The target is a DUF1064 domain-containing protein from Pseudomonadota.

Target sequence: MAGFSRNSVEGKAASGRLALGRLKTGERNKTEQQYEAMLEDMRIAGDVLWYRFEGVKLRLADNTFYTPDFAVMLATGLMEMHEVKGFWQDDARVKIKVAAELYPFRFIAAVPRKKKDGGGWHVEVFE

Starting nanobody, numbered sequentially along the chain: EVQLVESGGGVVQPGGSLRLSCVASRITIRHSLMAWYRQTPGNQRDWLATIRSPSLLGYADSVKGRFTVSRDNAKNTVYLQMNSLRPEDTALYYCRDYDTGYWGQGTLVTVSS

Folding the sequences together gives this model.
């Protein structure tokens, strides 16, 4: 889906993001922007070495792919794949579970926490 | 070798509270994804809570609202505050460092009337 098209020409055609409301091609939604700001803070602090929005595309089976929202390398060298959701849908959970069985990365799903519950992000680890 | 040492377990009445500690040695856990699990005899270890930071944490449904995970990087320690304890919470409680895969030896919590 998000093939590695020339984003300069196809920047407006990273259309998987457009299915998430008013997002333009290639833009993160607000929830992903908030999460990315946290990742950047962690990178500045030295806890994260590197991250990329939609930085890897994982093959799960013939003609079946999964692109996590962020690829993240921790200071320890461990690669994590982070999926950022406003809420869960069953099909997204299935792909993450399959990916976690096939690849040696840690898979994390993150959902915003309500401010009354302390804010930040609720995380679930798939292994 | 990395060691994780849990403490704070004991005997408490239903409705009571306990605070568990997990102190790490030979590594700093500042960067680690840390978790608490519990195990009853004859069963698999059940996941309870996971923490990287105060803004990145999660809980199993069975303990949500009653248990709170936290960490103090200056003390190289992760905590589990357990409130409103029930007899079903009786178990051996383990700390886990996901980054190294190591487990602690466990601390026993007994909730009995």
């Amino acid at each position: 889906m998000a093939g590695f098209s020339r984003n300069s020409v196809e920047g407006k055609a990273a259309s998987g993001r457009l299915a998430l409301g008013r997002l333009k091609t290639g833009e993160r939604n607000k929830t992903e922007q908030q999460y990315e700001a946290m990742l950047e803070d962690m990178r500045i602090a030295g806890d994260v070495l590197w991250y990329r929005f939609e930085g890897v595309k994982l093959r799960l089976a013939d003609n079946t792919f999964y692109t996590p929202d962020f690829a993240v390398m921790l200071a320890t060298g461990l690669m994590e794949m982070h999926e950022v959701k406003g809420f869960w849908q069953d099909d997204a959970r299935v792909k993450i579970k399959v990916a976690a069985e096939l690849y040696p990365f840690r898979f994390i799903a993150a959902v915003p926490r309500k401010k009354k519950d302390g804010g930040g992000w609720h995380v679930e680890v798939f292994e | 070798e990395v060691q994780l040492v849990e403490s704070g377990g004991g005997v408490v009445q239903p409705g009571g509270s306990l605070r568990l500690s997990c102190v790490a040695s030979r590594i700093t856990i500042r960067h680690s994804l840390m978790a608490w699990y519990r195990q009853t005899p004859g069963n698999q270890r059940d996941w309870l809570a996971t923490i990287r930071s105060p803004s990145l944490l999660g809980y199993a449904d069975s303990v949500k609202g009653r248990f709170t995970v936290s960490r103090d990087n200056a003390k190289n320690t992760v905590y589990l505050q357990m409130n409103s304890l029930r007899p079903e919470d009786t178990a051996l409680y383990y700390c886990r460092d996901y980054d190294t895969g190591y487990w602690g030896q466990g601390t026993l919590v007994t909730v009995s009337s």

Nothing here rests on a binding experiment: every structure and every effect is a prediction.

## Mutant 1: Y98R

In the binder's CDR3, Y98 packs against target V125 and forms a backbone hydrogen bond with target R106. What happens when it becomes arginine?

The swap is predicted to boost binding, and this mutant becomes the baseline. R98 keeps the same contacts, so the aromatic ring seems dispensable. Binder L33 now reaches target V125 and binder L56 reaches target Y35, while binder R96 loses its salt bridge to target E127. The added packing may explain the gain.

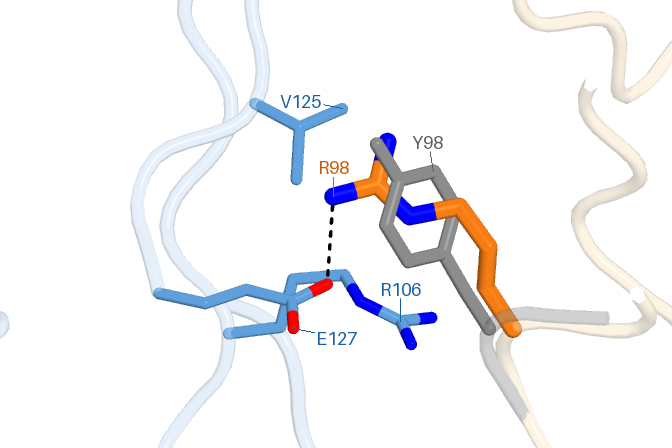
Y98R is shown with the old side chain in gray, the new one in orange, and target R106, V125 and E127 in blue. These views use one predicted model apiece and draw its polar contacts as dashes; the text counts only contacts that most of the models share.

## Mutant 2: L33V

Binder L33, in CDR1, rests against R106 and V125 on the target's strands. How does the shorter valine fare?

It is predicted to diminish binding sharply, and the baseline stands. The mutant has no reliable modelled placement on the target. Valine is still hydrophobic, but it may lack the reach to cover this surface.

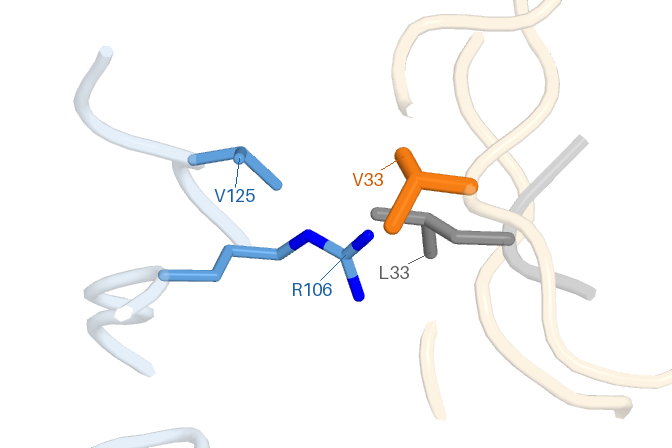
L33V is shown beside target R106 and V125.

## Mutant 3: H31R and D99K

In CDR1, binder H31 hydrogen-bonds to target D47 and packs against D47, A75 and T76. In CDR3, binder D99 forms a salt bridge with target R106, touches L78 and lies near the like-charged E80. What follows from making both binder positions positive?

The pair is predicted to diminish binding greatly and is dropped. No dependable bound structure emerges. Lysine could be repelled by target R106, and arginine could crowd the loops around position 31, but the two effects cannot be separated.

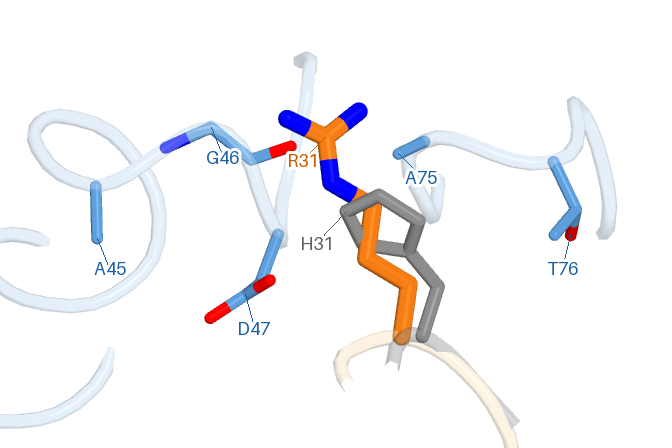
H31R is overlaid on the earlier design's pose, near target D47, A75 and T76.

## Mutant 4: H31I and R98M

Binder H31 still hydrogen-bonds to target D47 and touches A75 and T76. Binder R98 has its backbone bond to target R106 and packs against V125. What do two hydrophobic replacements do?

Together they are predicted to boost binding, and both enter the baseline. I31 packs against target D47 without the hydrogen bond, while M98 preserves the arginine's contacts. Nonpolar side chains may be cheaper to bury here, though this mutant alone cannot show which swap helps.

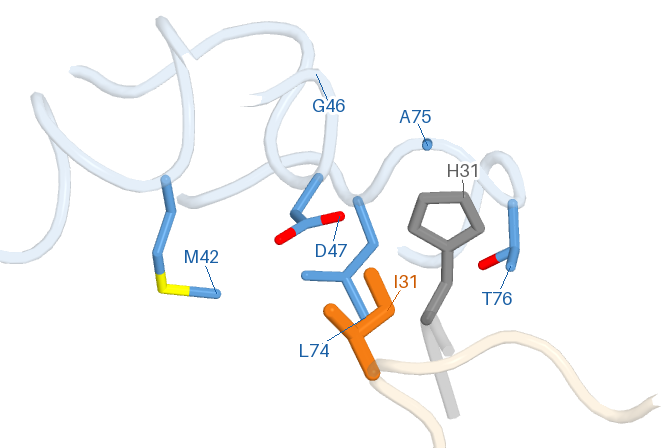
H31I is shown among target D47, L74, A75 and T76.

## Mutant 5: I31V

Binder I31 lies against D47 in a target loop. What is the effect of trimming it to valine?

Predicted binding is essentially unchanged, so the baseline keeps isoleucine. V31 also packs against target D47, and binder R30 now does so too. Either branched, nonpolar side chain appears adequate.

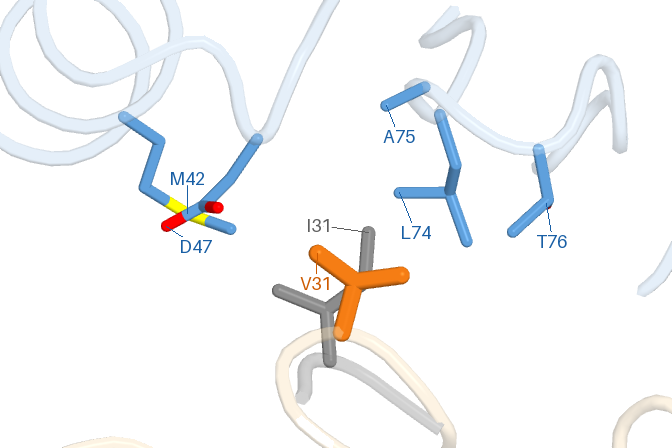
I31V is shown near target D47, L74 and T76.

## Mutant 6: I31V and D99W

With binder I31 against target D47 and binder D99 paired with target R106, what happens if the valine swap is joined by a tryptophan at 99?

This combination is predicted to diminish binding steeply and is set aside. V31 touches target D47 and T76, and W99 packs against target T76 and L78, but the salt bridge is gone. Binder Y59 also loses its backbone bond to target H122, and binder M98 leaves target V125. Since I31V alone is neutral, D99W is the likely cause: its new packing apparently cannot replace the charge pair.

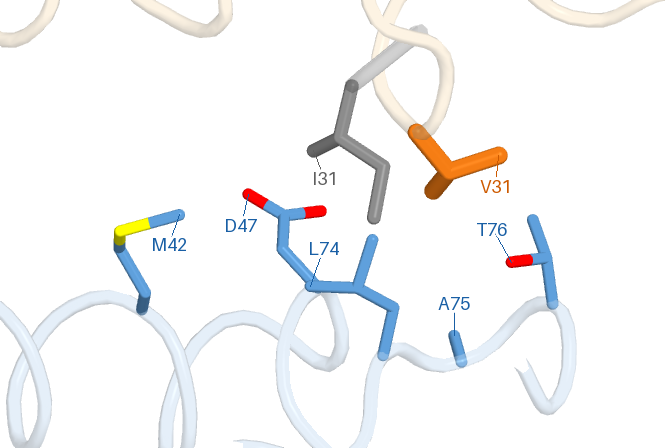
The I31V swap of this mutant is shown with target D47, L74 and T76.

## Mutant 7: P54D and L57P

In CDR2, binder P54 only grazes target R113. Binder L57 packs against R113 and makes backbone-to-backbone hydrogen bonds with target W121 and V123. How do aspartate at 54 and proline at 57 change things?

They are predicted to diminish binding severely, and neither is kept. The complex cannot be modelled with confidence. Proline has no backbone NH to donate, so it could break the pairing with the target strand. Losing P54 might also loosen the loop, and neither swap is tested alone.

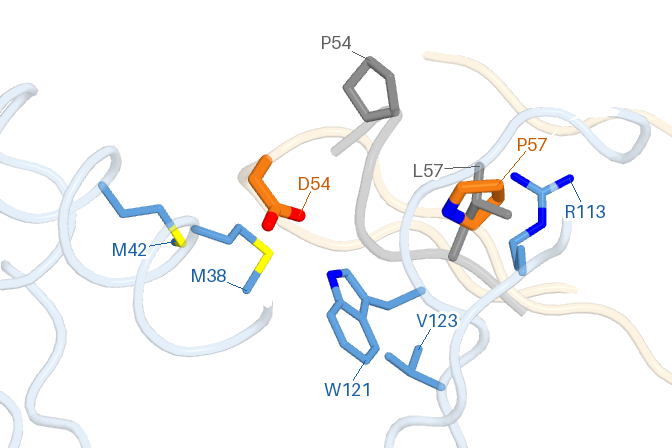
L57P and P54D are overlaid on the earlier design's pose, with target R113, W121 and V123.

## Mutant 8: G58A

Binder G58, also in CDR2, makes only faint contact with target H122 and V123. What does adding a methyl group do?

Alanine is predicted to boost binding and joins the baseline. A58 packs against target H122 and V123, and binder T50 gains contact with V123, although binder Y59 loses its backbone bond to H122. The methyl probably fills a small gap, and it may also steady a backbone that glycine leaves flexible.

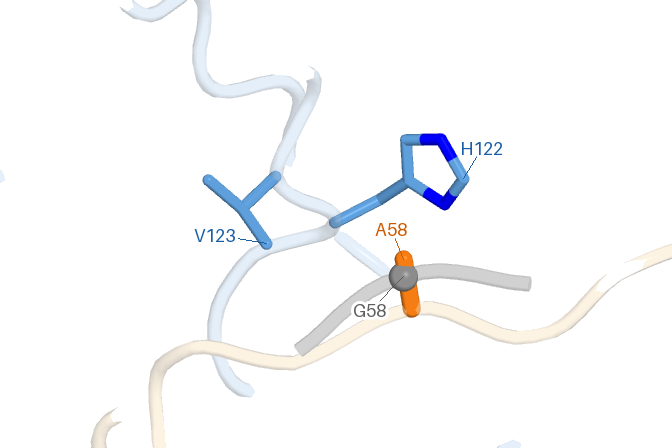
G58A is shown next to target H122 and V123.

## Mutant 9: R30N

Binder R30, in CDR1, forms a salt bridge with target D47. What happens with a neutral asparagine there?

R30N is predicted to diminish binding substantially, so arginine stays. N30 makes no lasting contact with the target. Binder T50 and M98 also lose their packing against target V123 and V125, respectively. The long, charged side chain may act as an anchor that helps seat the rest of the interface.

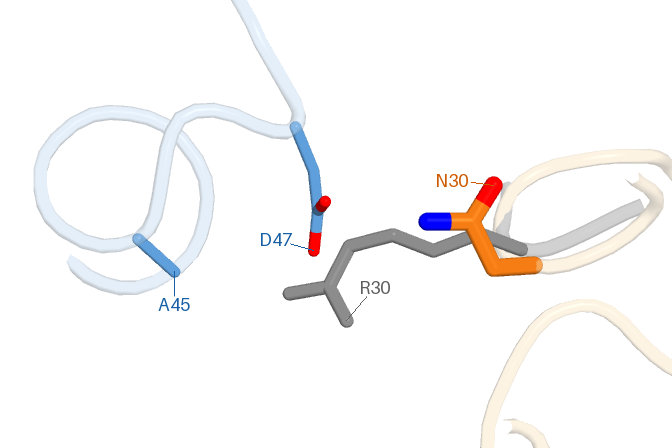
R30N is shown near target A45 and D47.

## Mutant 10: I31K

In the current baseline, binder I31 packs against target D47, L74 and T76. How does lysine do beside that aspartate?

It is predicted to diminish binding heavily and is not adopted. No trustworthy bound arrangement is found. Target D47 already has a partner in binder R30, and a second positive charge may be costly to bury near target L74.

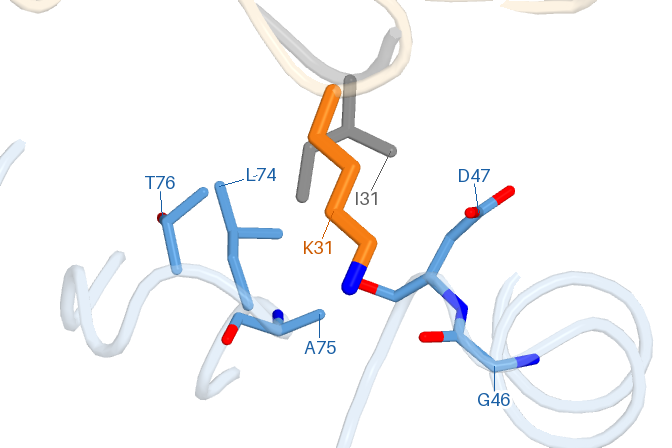
I31K is overlaid on the earlier design's pose, among target D47, L74 and T76.

## Mutant 11: I31H

Binder I31 again starts against target D47, L74 and T76. What does restoring the original histidine do?

The reversal is predicted to diminish binding by a wide margin, and isoleucine remains. H31 regains its hydrogen bond to target D47 and packs against D47, A75 and T76, but not L74. Binder R52 picks up contact with target M42. A compact nonpolar group seems to suit this spot better than a polar ring, which suggests that H31I contributes to the gain in mutant 4.

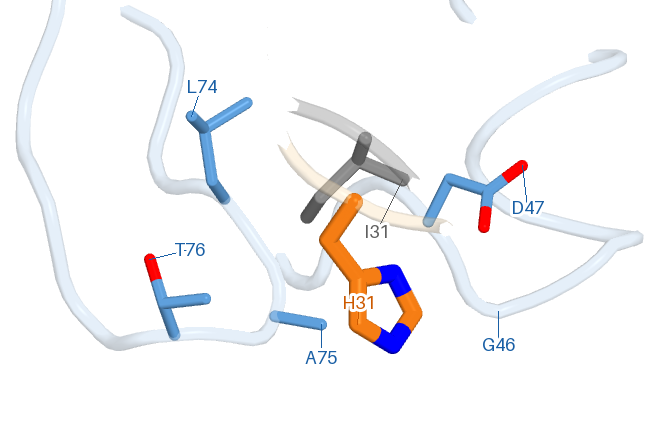
I31H is shown with target D47, L74, A75 and T76.

## Mutant 12: L56S

Binder L56, in CDR2, packs against target W121 and V123. What comes of swapping it for serine?

Serine is predicted to diminish binding drastically, leaving the baseline as it is. The nanobody's position on the target becomes uncertain. A small polar side chain probably leaves the hydrophobic patch beneath leucine uncovered.

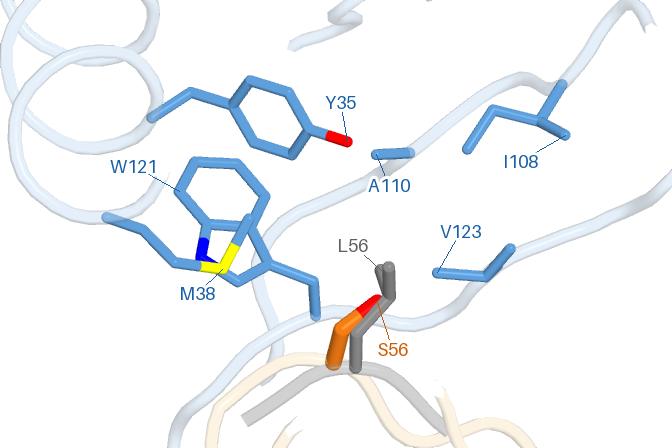
L56S is shown with target Y35, M38, I108, W121 and V123.

## Mutant 13: L57S and R96K

Binder L57 packs against target R113 and pairs through its backbone with W121 and V123. In CDR3, binder R96 once more has a salt bridge to target E127 in this baseline. How do serine and lysine perform in their places?

These swaps are predicted to diminish binding strongly, and both are discarded. S57 keeps the backbone pairing and trades packing against target R113 for hydrogen bonds to it. K96, though still positive, holds no stable target contact. The lost packing, the lost salt bridge or both could be responsible.

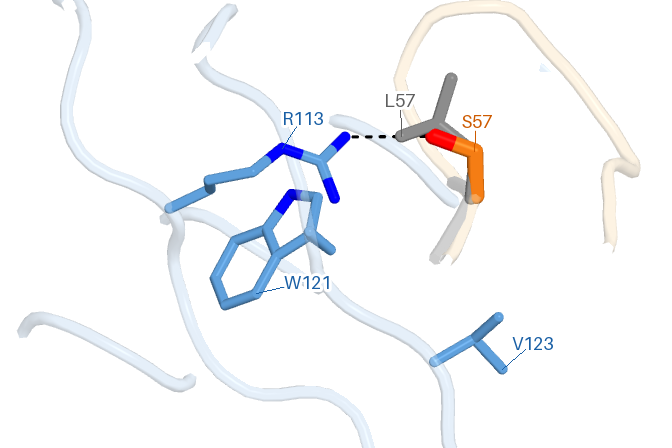
L57S is shown alongside target R113, W121 and V123.

## Mutant 14: R52L

Binder R52, in CDR2, packs against target L74 and forms a salt bridge with E80, while sitting near the positive R106. What is the result of putting leucine here?

Leucine is predicted to diminish binding greatly, so R52 is retained. No convincing complex is modelled. The pairing with target E80 apparently matters more than any repulsion from R106, and leucine cannot supply it.

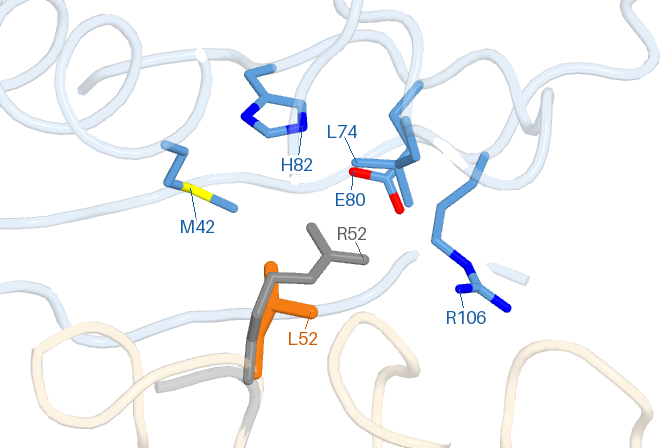
R52L is overlaid on the earlier design's pose, near target L74, E80 and R106.

## Mutant 15: D99E

Binder D99 pairs with target R106 and lies close to target E80. What does glutamate, with the same charge and an extra methylene, do?

D99E is predicted to diminish binding sharply and is left out. The modelled binding mode is too uncertain to reveal new contacts. Charge alone seems insufficient: the longer side chain may miss the geometry needed for target R106 or push its charge toward E80.

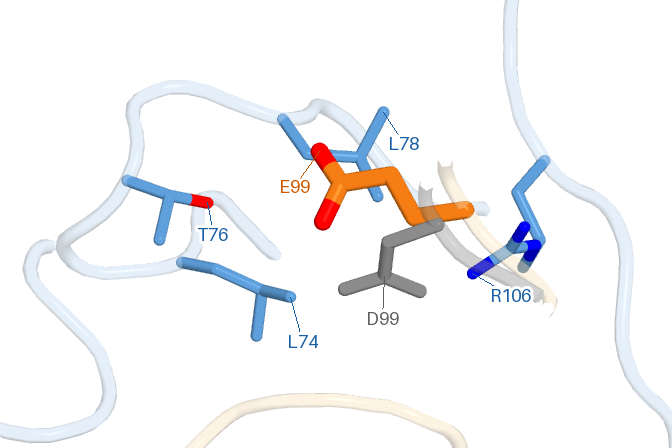
D99E is overlaid on the earlier design's pose, with target T76, L78 and R106.

## Mutant 16: S55F and L57I

Binder S55 makes a backbone-to-backbone bond with target W121. Binder L57 bonds likewise with W121 and V123 and packs against R113. What happens with phenylalanine at 55 and isoleucine at 57?

The two are predicted to diminish binding a great deal, and the baseline holds. F55 keeps its backbone bond and adds packing against target M38. I57 stays bonded to target W121 but loses V123 and R113. Either the bulky ring or isoleucine's branch near the backbone could be disturbing the strand pairing.

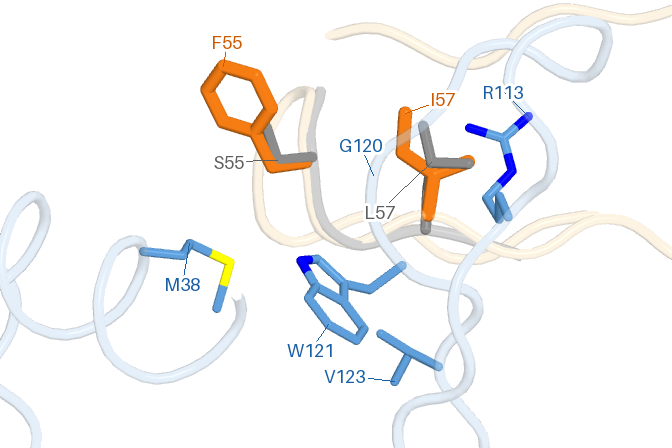
L57I and S55F are shown with target M38, R113, W121 and V123.

## What the target wants

The best design is mutant 8, which differs from the start by H31I, G58A and Y98M. It is predicted to boost binding greatly over the starting nanobody, and its interface is modelled with confidence.

Final sequence: EVQLVESGGGVVQPGGSLRLSCVASRITIRISLMAWYRQTPGNQRDWLATIRSPSLLAYADSVKGRFTVSRDNAKNTVYLQMNSLRPEDTALYYCRDMDTGYWGQGTLVTVSS

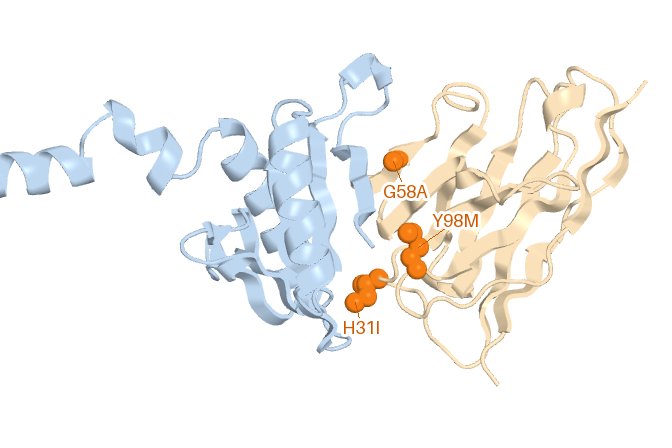
The whole final complex is shown with the target in pale blue, the binder in pale orange and the changed side chains as orange spheres.

The predictions favor a CDR2 that pairs with the target strand from W121 to V123 through the backbones of binder S55 and L57. Leucine at binder position 56 and alanine at 58 supply the packing alongside. Keeping leucine at 57 is the safest choice, although its replacements are only tested together with other swaps.

They also favor well-placed charges: binder R30 for target D47, binder R52 for target E80, and binder D99 for target R106. Binder R96 pairs with target E127, but the evidence for it is weaker. Among the packing positions, binder 31 prefers isoleucine or valine, 33 prefers leucine over valine, and 98 accommodates methionine or arginine against target V125.

The swaps to avoid, by these predictions, are those that remove the salt bridges at 30, 52 or 99, lengthen D99, shorten L33, put serine at 56, or place lysine or histidine at 31. Extra hydrogen bonds or bulk are not expected to help when they displace an existing charge pair or snug nonpolar contact.